# Recognition of a bacterial YdhG-like protein by a helical minibinder

A surface that mixes aromatic side chains with charged loops poses two problems at once. A binder must cover the nonpolar groups, and it must supply partners for the polar groups it takes out of water. Here that surface belonged to a bacterial YdhG-like domain-containing protein, and the binder was a 69-residue helical design.

Target sequence: MNVKEQIKQYINSQPEPKRSDMQNLHRIILEVMPKCKLWFLDGKDDEGKTVSNPNIGYGSQTIKYSDGKTREFYQIGMSANKTGISVYILGINDKTYLSKTYGKKIGKSSVSGYCIKFKTLKDINIDILKEAIRYGVEQEKTTNAEILKKQNTK

Starting binder: MSEEEMKMNERFFEYLMVPGMDLMDDKIYEARKRGKSPLTEEEIEKMEEQVRKDAFKLMRRLMREQEEQ

The predicted pose of the binder on its target:
Amino acid sequence: MNVKEQIKQYINSQPEPKRSDMQNLHRIILEVMPKCKLWFLDGKDDEGKTVSNPNIGYGSQTIKYSDGKTREFYQIGMSANKTGISVYILGINDKTYLSKTYGKKIGKSSVSGYCIKFKTLKDINIDILKEAIRYGVEQEKTTNAEILKKQNTK
Amino acid sequence: MSEEEMKMNERFFEYLMVPGMDLMDDKIYEARKRGKSPLTEEEIEKMEEQVRKDAFKLMRRLMREQEEQ
């Protein structure tokens, strides 16, 4: 089953109103990130045990380390939780940035680290959410460049 | 997992921790819904340690799958 079908199945398996919220949020993210790579992580380990919630990924970043190895991963994520929905905004350097910058403006949510977590999309200022997503995508480029510069000074 | 390996993969590991912590929150929510008393600090620390162990397992799976492509 391809990634688009996995995403559709995952979202369609959610009860209402979460299903409709996730369908809308999927569309909103793709408006901000047109033609991006899509991911679906089932959250299972090698033995098939669930070790994290399943999550949808958007975009691609290369994570480089001092040993010369690289890792590919998504830039923006979305996941269903028992109480609502999480949006993951990766690639930010300062883990307090989302809370300090968007926490009071984005609506009824819990904002910490890389995660914006909310019960229903109706409680969320969509323009602010889009701004946070755009920030994460642009900050990822800056963060990776800064890591590479620090490696070169040693 | 060695300390050196964890340092080399710290960013990737941190990203995998995020949905792992959400699963932990879901488990706490379900326990509360069944009327269970709030978890102690010790119980929360144990759950967080399990999240870290599980994130490492997921990281190793994903890294291996990327190398096999």

All structures and binding effects described here came from computation, not measurement. Each candidate was made from the parent, the best design so far, and its mutations were carried forward only if predicted binding improved.

## The first helix and the flanking loops

The first candidate carried Y15→F/K57→R/M63→I. Binder Y15 had lain among target I63, F73, L90 and Y114, hydrogen-bonding to the G91 backbone; binder K57 had grazed target D45, and M63 had touched target R71. The predicted affinity class was essentially unaltered. F15 kept the packing without the hydrogen bond, and R57 paired with target D45, suggesting that the hydroxyl was dispensable in this combination.

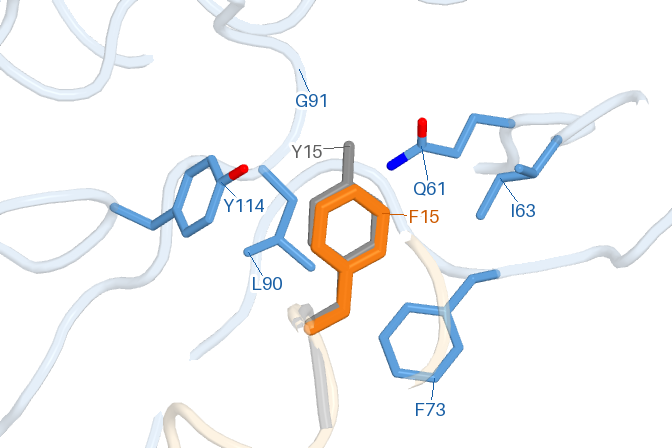
Y15→F beside target I63, F73, L90 and Y114, with the old side chain gray, the new one orange and target residues blue. Only one of the repeated predictions is pictured each time, with dashes for its possible hydrogen bonds; a bond that most other predictions lack is treated as absent in the text.

In M8→I/D22→R/Y29→E, the replaced aspartate had bonded to target S86 and Y88 and paired with K117. Binder M8 had touched target D67, and Y29 had rested on target K82 and T83. With these mutations introduced, predicted affinity fell sharply. R22 made only glancing contacts and E29 no steady ones. Reversing a charge beside a lysine was a plausible cause, though not an isolated one.

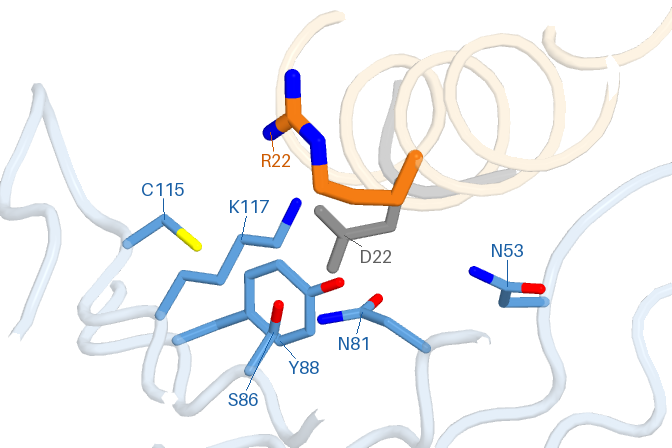
D22→R beside target N81, S86, Y88 and K117.

D25→G/R61→N/R64→Y replaced residues that had formed salt bridges with target K117, D42 and D46, respectively. The variant was predicted to bind less strongly. All of those bridges disappeared, and new ones from binder K57 to target D45 and D46 apparently did not compensate.

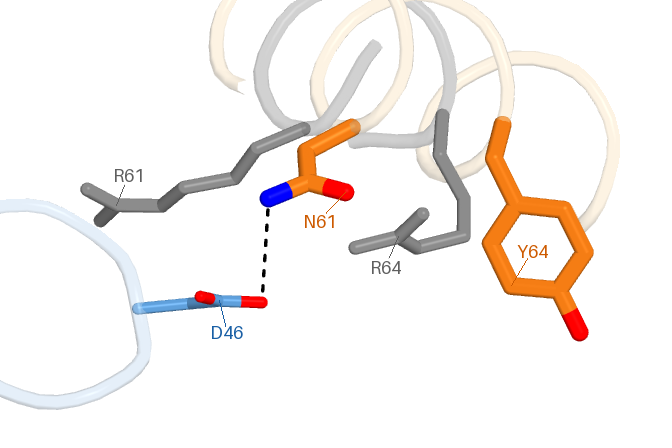
R61→N/R64→Y near target D46, with the old binder laid onto the new pose.

E14→D/E30→S/D54→N altered three acids. Binder E14 had bonded to target K95 and Y114, E30 had touched target K82, and D54 had touched target V51. Computed affinity roughly matched the parent's. D14 kept the salt bridge but not the tyrosine bond, N54 kept its packing, and S30 scarcely reached the lysine. The charges at 30 and 54 seemed to contribute little.

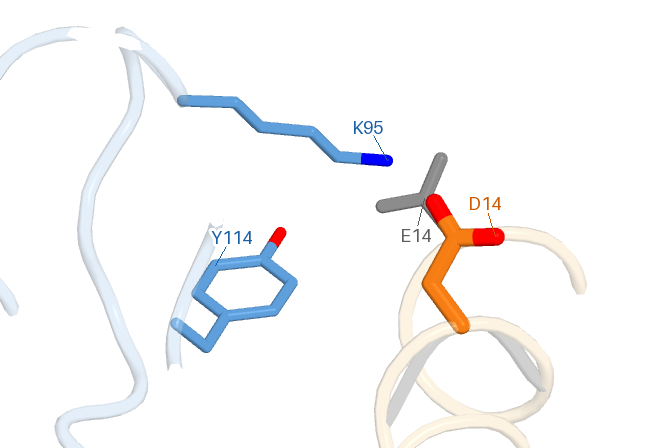
E14→D beside target K95 and Y114.

F12→H/L16→G/R64→E changed two residues resting on target F73, along with the arginine paired with target D46. So modified, the binder lost predicted affinity. H12 retained its packing and bonded to target Y65, but G16 lost contact and E64 placed acid near acid. Lost nonpolar cover and repulsion were both reasonable explanations.

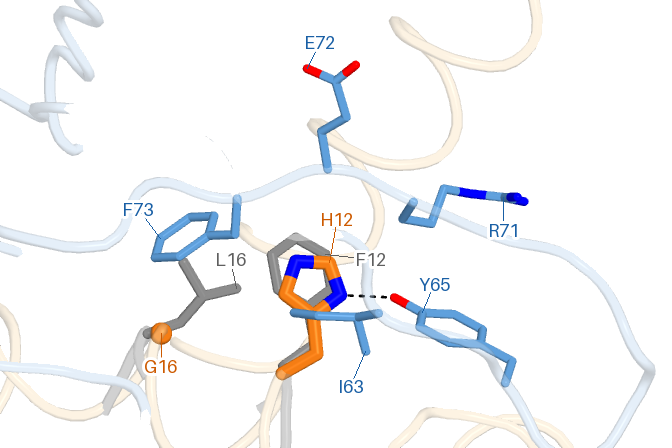
F12→H/L16→G beside target I63, Y65, R71 and F73.

Next came V18→A/D26→W/K57→R. Binder V18 had touched target Y88 and Y114, D26 had bonded to target N53 and the K82 backbone, and K57 had grazed target D45. Predicted affinity was severely compromised. A18 reached only target Y88, while W26 lay against target K82 and T83 without hydrogen bonds. Since R57 had been tolerated earlier, the other two mutations were likelier causes.

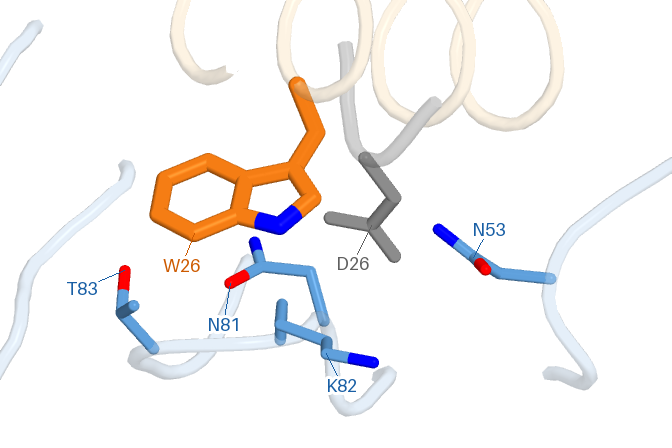
D26→W beside target N53, N81, K82 and T83.

## Around target Y65 and the acidic loop

M8→N/R11→L/F12→Y altered the start of the first helix. Binder M8 had touched target D67, R11 had bonded to target Y65, I92 and Y114, and F12 had met target I63, R71 and F73. With these mutations, modelled affinity held about steady. L11 packed against target I63 and T143, and Y12 preserved the ring contacts, so the arginine's hydrogen bonds appeared replaceable.

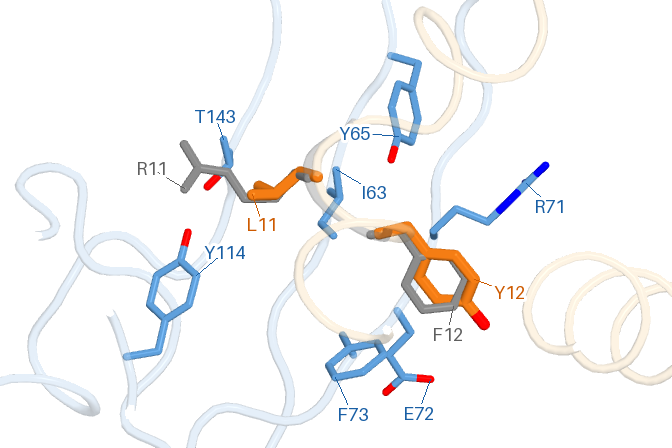
R11→L/F12→Y beside target I63, Y65, F73 and T143.

In M8→A/L16→V/R61→K, the old residues had engaged target D67, F73 and the acidic loop from D42 to D46, respectively. The variant was expected to bind about as strongly as the parent. A8 met target Y65, V16 still reached target F73, and K61 kept a bond to the target K44 backbone without the salt bridge. The smaller side chains apparently preserved enough contact.

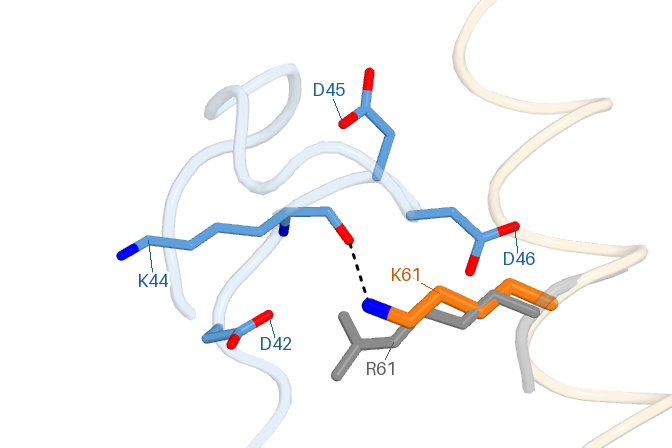
R61→K beside target D42, K44, D45 and D46.

L16→A/L23→I/R61→K revisited two of those positions and changed a leucine that had lain along target T50 to N53. Predicted affinity decreased greatly relative to the parent. A16 hardly reached target F73, I23 retained only target S52, and binder P19 lost its backbone bond to target N53. K61 had been tolerated before, which pointed to lost packing at 16, 23 or both.

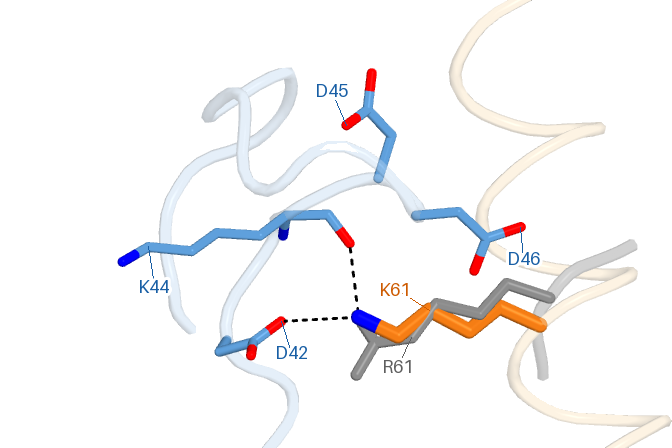
R61→K in this candidate, with target D42, K44, D45 and D46.

## The central aromatic patch and its polar border

Y15→H/D22→N/E30→K changed the tyrosine beside target L90, the aspartate linking target S86, Y88 and K117, and the glutamate beside target K82. Through these mutations, computed affinity fell steeply. H15 bonded to target Q61 but left I63, N22 kept only the bond to target Y88, and K30 faced a like charge. The result again suggested a need for a carboxylate at 22, although any of the three could have contributed.

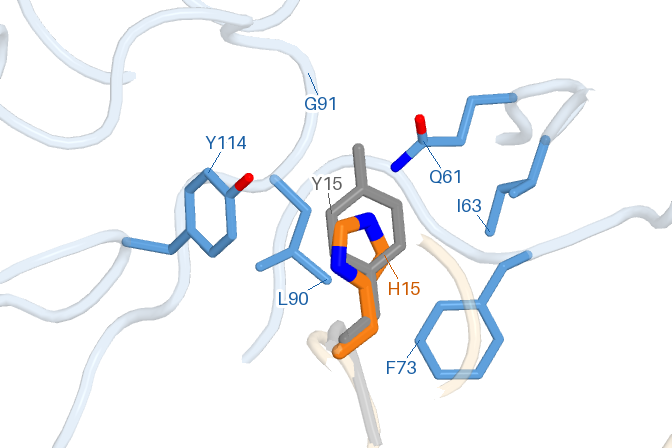
Y15→H among target Q61, I63, F73, L90 and Y114.

Before D26→T/R61→H/L62→Q, binder D26 had bridged target N53 and K82, R61 had held the acidic loop, and L62 had brushed target L41 and F73. The predicted affinity class was heavily compromised. H61 bonded to target D46, but T26 merely touched target N81. Threonine probably could not reproduce the aspartate's link between the two loops.

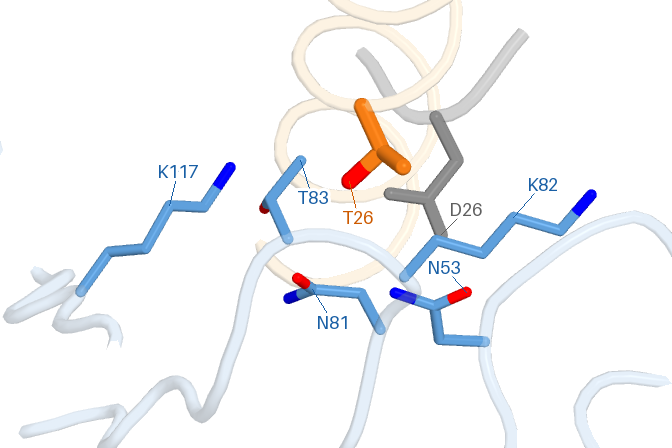
D26→T beside target N53, N81, K82 and T83.

E10→Q/E14→Y/P19→V replaced a residue skimming target Y65, the partner of target K95, and a proline fitted against target S52, N55 and Y88. With these introduced, predicted affinity dropped markedly. Neither Q10 nor Y14 made steady contact, and V19 lacked the proline's backbone bond to target N53. Proline may have shaped the helix locally to suit that loop.

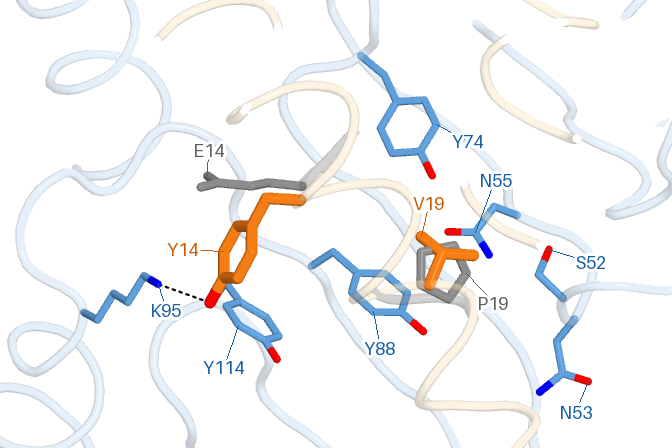
P19→V/E14→Y with target N53, N55, Y88, K95 and Y114.

In E14→L/V18→A/R64→E, the old charged residues had paired with target K95 and D46, and the valine had spanned target Y88 and Y114. The variant was predicted to bind less strongly. Both salt bridges vanished, and A18 again fell short of target Y114. Reduced cover of that ring was one possible cause.

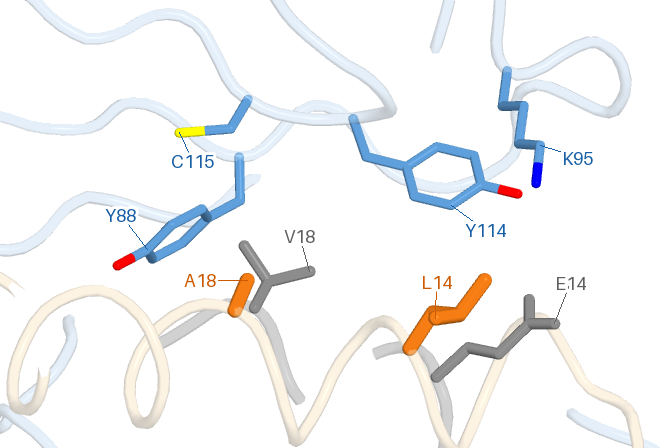
V18→A/E14→L beside target Y88, K95 and Y114.

N9→D/Y15→L/R64→H changed the hydrogen-bond partner of target R71, the tyrosine within the aromatic patch, and the partner of target D46. Computed affinity decreased far below the parent's. L15 retained only target L90, while D9 and H64 lost the old polar bonds. Comparison with the tolerated phenylalanine suggested that position 15 needed a broad, nonpolar ring.

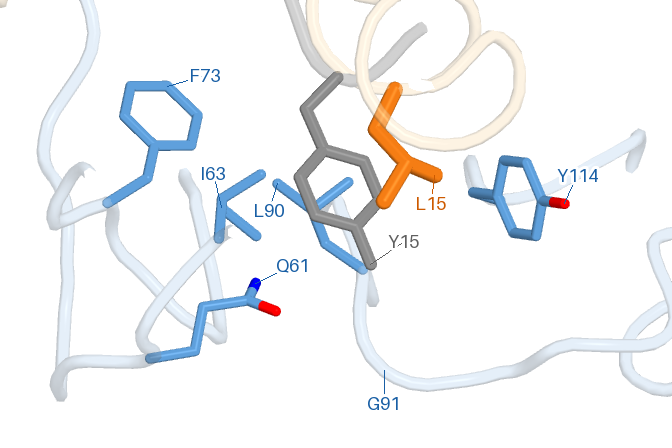
Y15→L among target I63, F73, L90 and Y114.

## Target Y88, Y114 and the neighboring loops

M8→S/V18→L/M63→I replaced residues touching target D67, the Y88 and Y114 pair, and R71, respectively. Through these mutations, predicted affinity rose, and the candidate became the parent. L18 contacted both tyrosines, I63 added target Y65, S8 made only faint contacts, and binder G20 gained a backbone bond to target S52. Leucine may have filled the space over the rings better, but its contribution was not isolated.

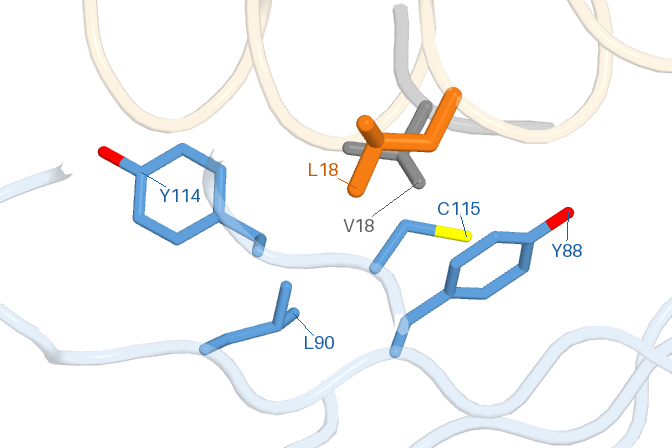
V18→L beside target Y88, L90, Y114 and C115.

R11→Q/L18→W/R61→N was made on this parent, in which R11 bonded to target N93, L18 covered the tyrosines, and R61 bonded to target D42 and K44. Predicted affinity was compromised. W18 spread onto target S112, G113 and C115, but binder E14 lost its bond to target Y114, and positions 61 and 64 lost their salt bridges. The wider contact did not rescue this combination, and the indole may have been too bulky.

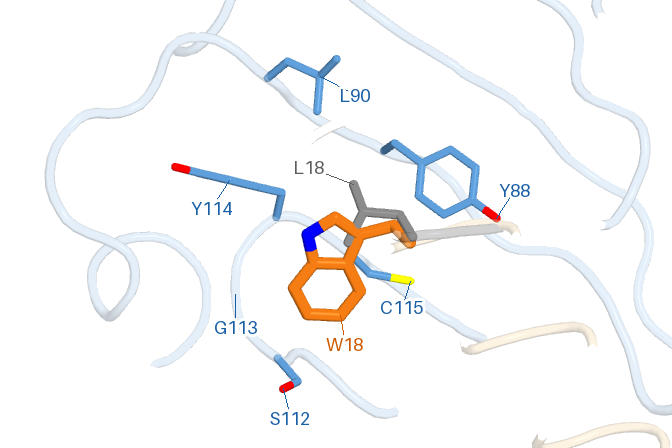
L18→W beside target Y88, S112, G113, Y114 and C115.

E14→D/D26→E/L58→A altered the partner of target K95, the acid bridging target N53 and K82, and a leucine against target G43 and V51. With these mutations, modelled affinity fell sharply. D14 kept its salt bridge and E26 its hydrogen bonds, so those contacts did not explain the loss. A58 largely withdrew, and binder G20, L23 and Y29 lost loop contacts. A cavity at 58 or the longer acid at 26 may have disturbed the fit.

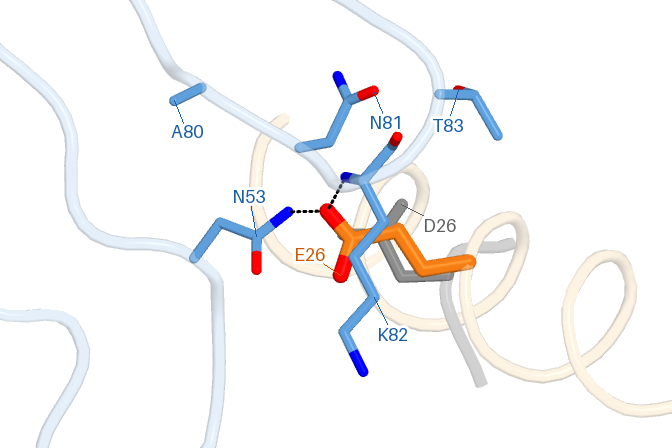
D26→E beside target N53, N81, K82 and T83.

In F12→L/L23→M/A31→R, binder F12 had touched target I63 and F73, L23 had lined target V51 to N53, and A31 had made no lasting contact. The variant was predicted to bind more strongly and became the parent. L12 and M23 kept the same partners, R31 stayed off the target, and binder Q66 gained packing against target E72. The contacts offered little explanation, though flexible methionine may have followed the loop more closely.

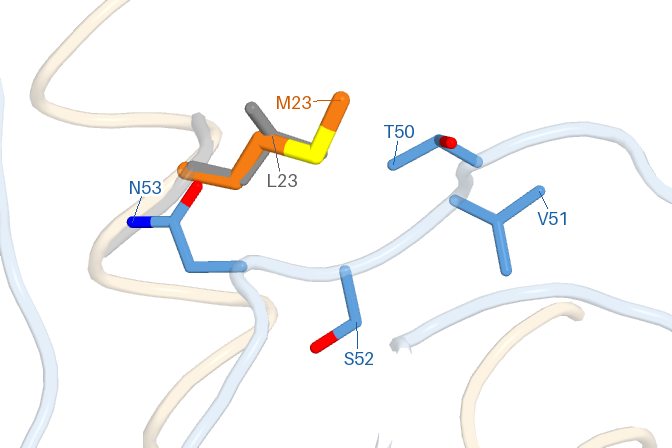
L23→M beside target T50, V51, S52 and N53.

R11→Q/E14→A/R61→M changed an arginine resting on target I63, the glutamate bonded to target K95 and Y114, and the arginine bonded to target D42 and K44. Predicted affinity approximately matched the parent's, and the parent was retained. Q11 kept its packing, A14 lost contact, and M61 lay against target D45 and D46. Binder R64 and E67 also lost salt bridges, while K57 gained one with target D45. These peripheral ion pairs seemed to add little individually, perhaps because water competed for them.

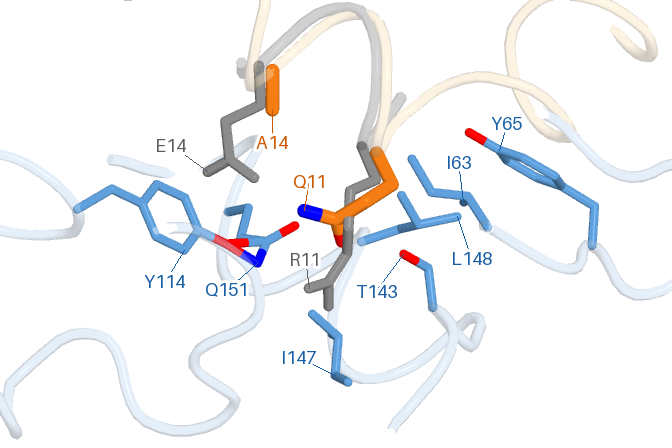
R11→Q/E14→A with target I63, Y65, Y114 and T143.

## The interface as a whole

The best design overall carried M8→S/F12→L/V18→L/L23→M/A31→R/M63→I. It was predicted to bind better than the starting design, and its interface was modelled with confidence.

Final binder: MSEEEMKSNERLFEYLMLPGMDMMDDKIYERRKRGKSPLTEEEIEKMEEQVRKDAFKLMRRLIREQEEQ

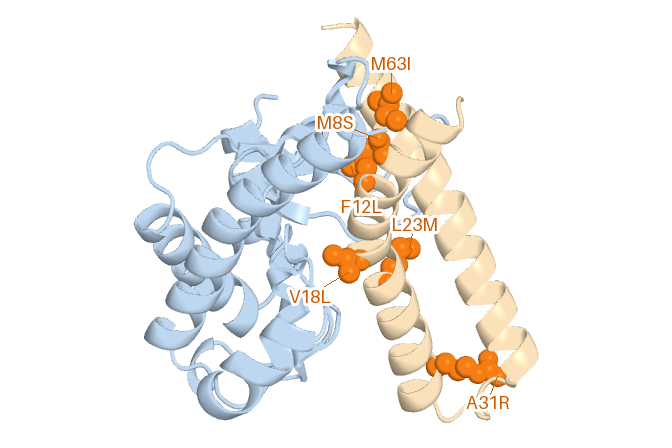
The final complex, with the target pale blue, the binder pale orange and side chains that differ from the start as orange spheres.

The predictions favored an interface carried by the middle of the first helix, although grouped mutations left each assignment an inference. Its nonpolar part called for tyrosine or phenylalanine at binder position 15, leucine at 18 over target Y88 and Y114, proline at 19, and methionine or leucine at 23 along target V51 to N53. Leucine sufficed at 12, leucine or valine at 16 maintained contact with target F73, and leucine at 58 covered target V51.

The favored polar anchors were aspartate at 22, facing target S86, Y88 and K117, and aspartate at 26, facing target N53 and K82. Every candidate that replaced either, even conservatively, was predicted to bind far more weakly. Positions 8, 11, 14 and 61 were more permissive. Arginine at 64 remained the safer choice, since every replacement accompanied a predicted loss, although its salt bridge appeared dispensable. The predictions disfavored combinations that cut 16, 18 or 58 down to very small side chains, put tryptophan at 18, placed β-branched residues at 19 or 23, or set a positive charge against target K82 or K117.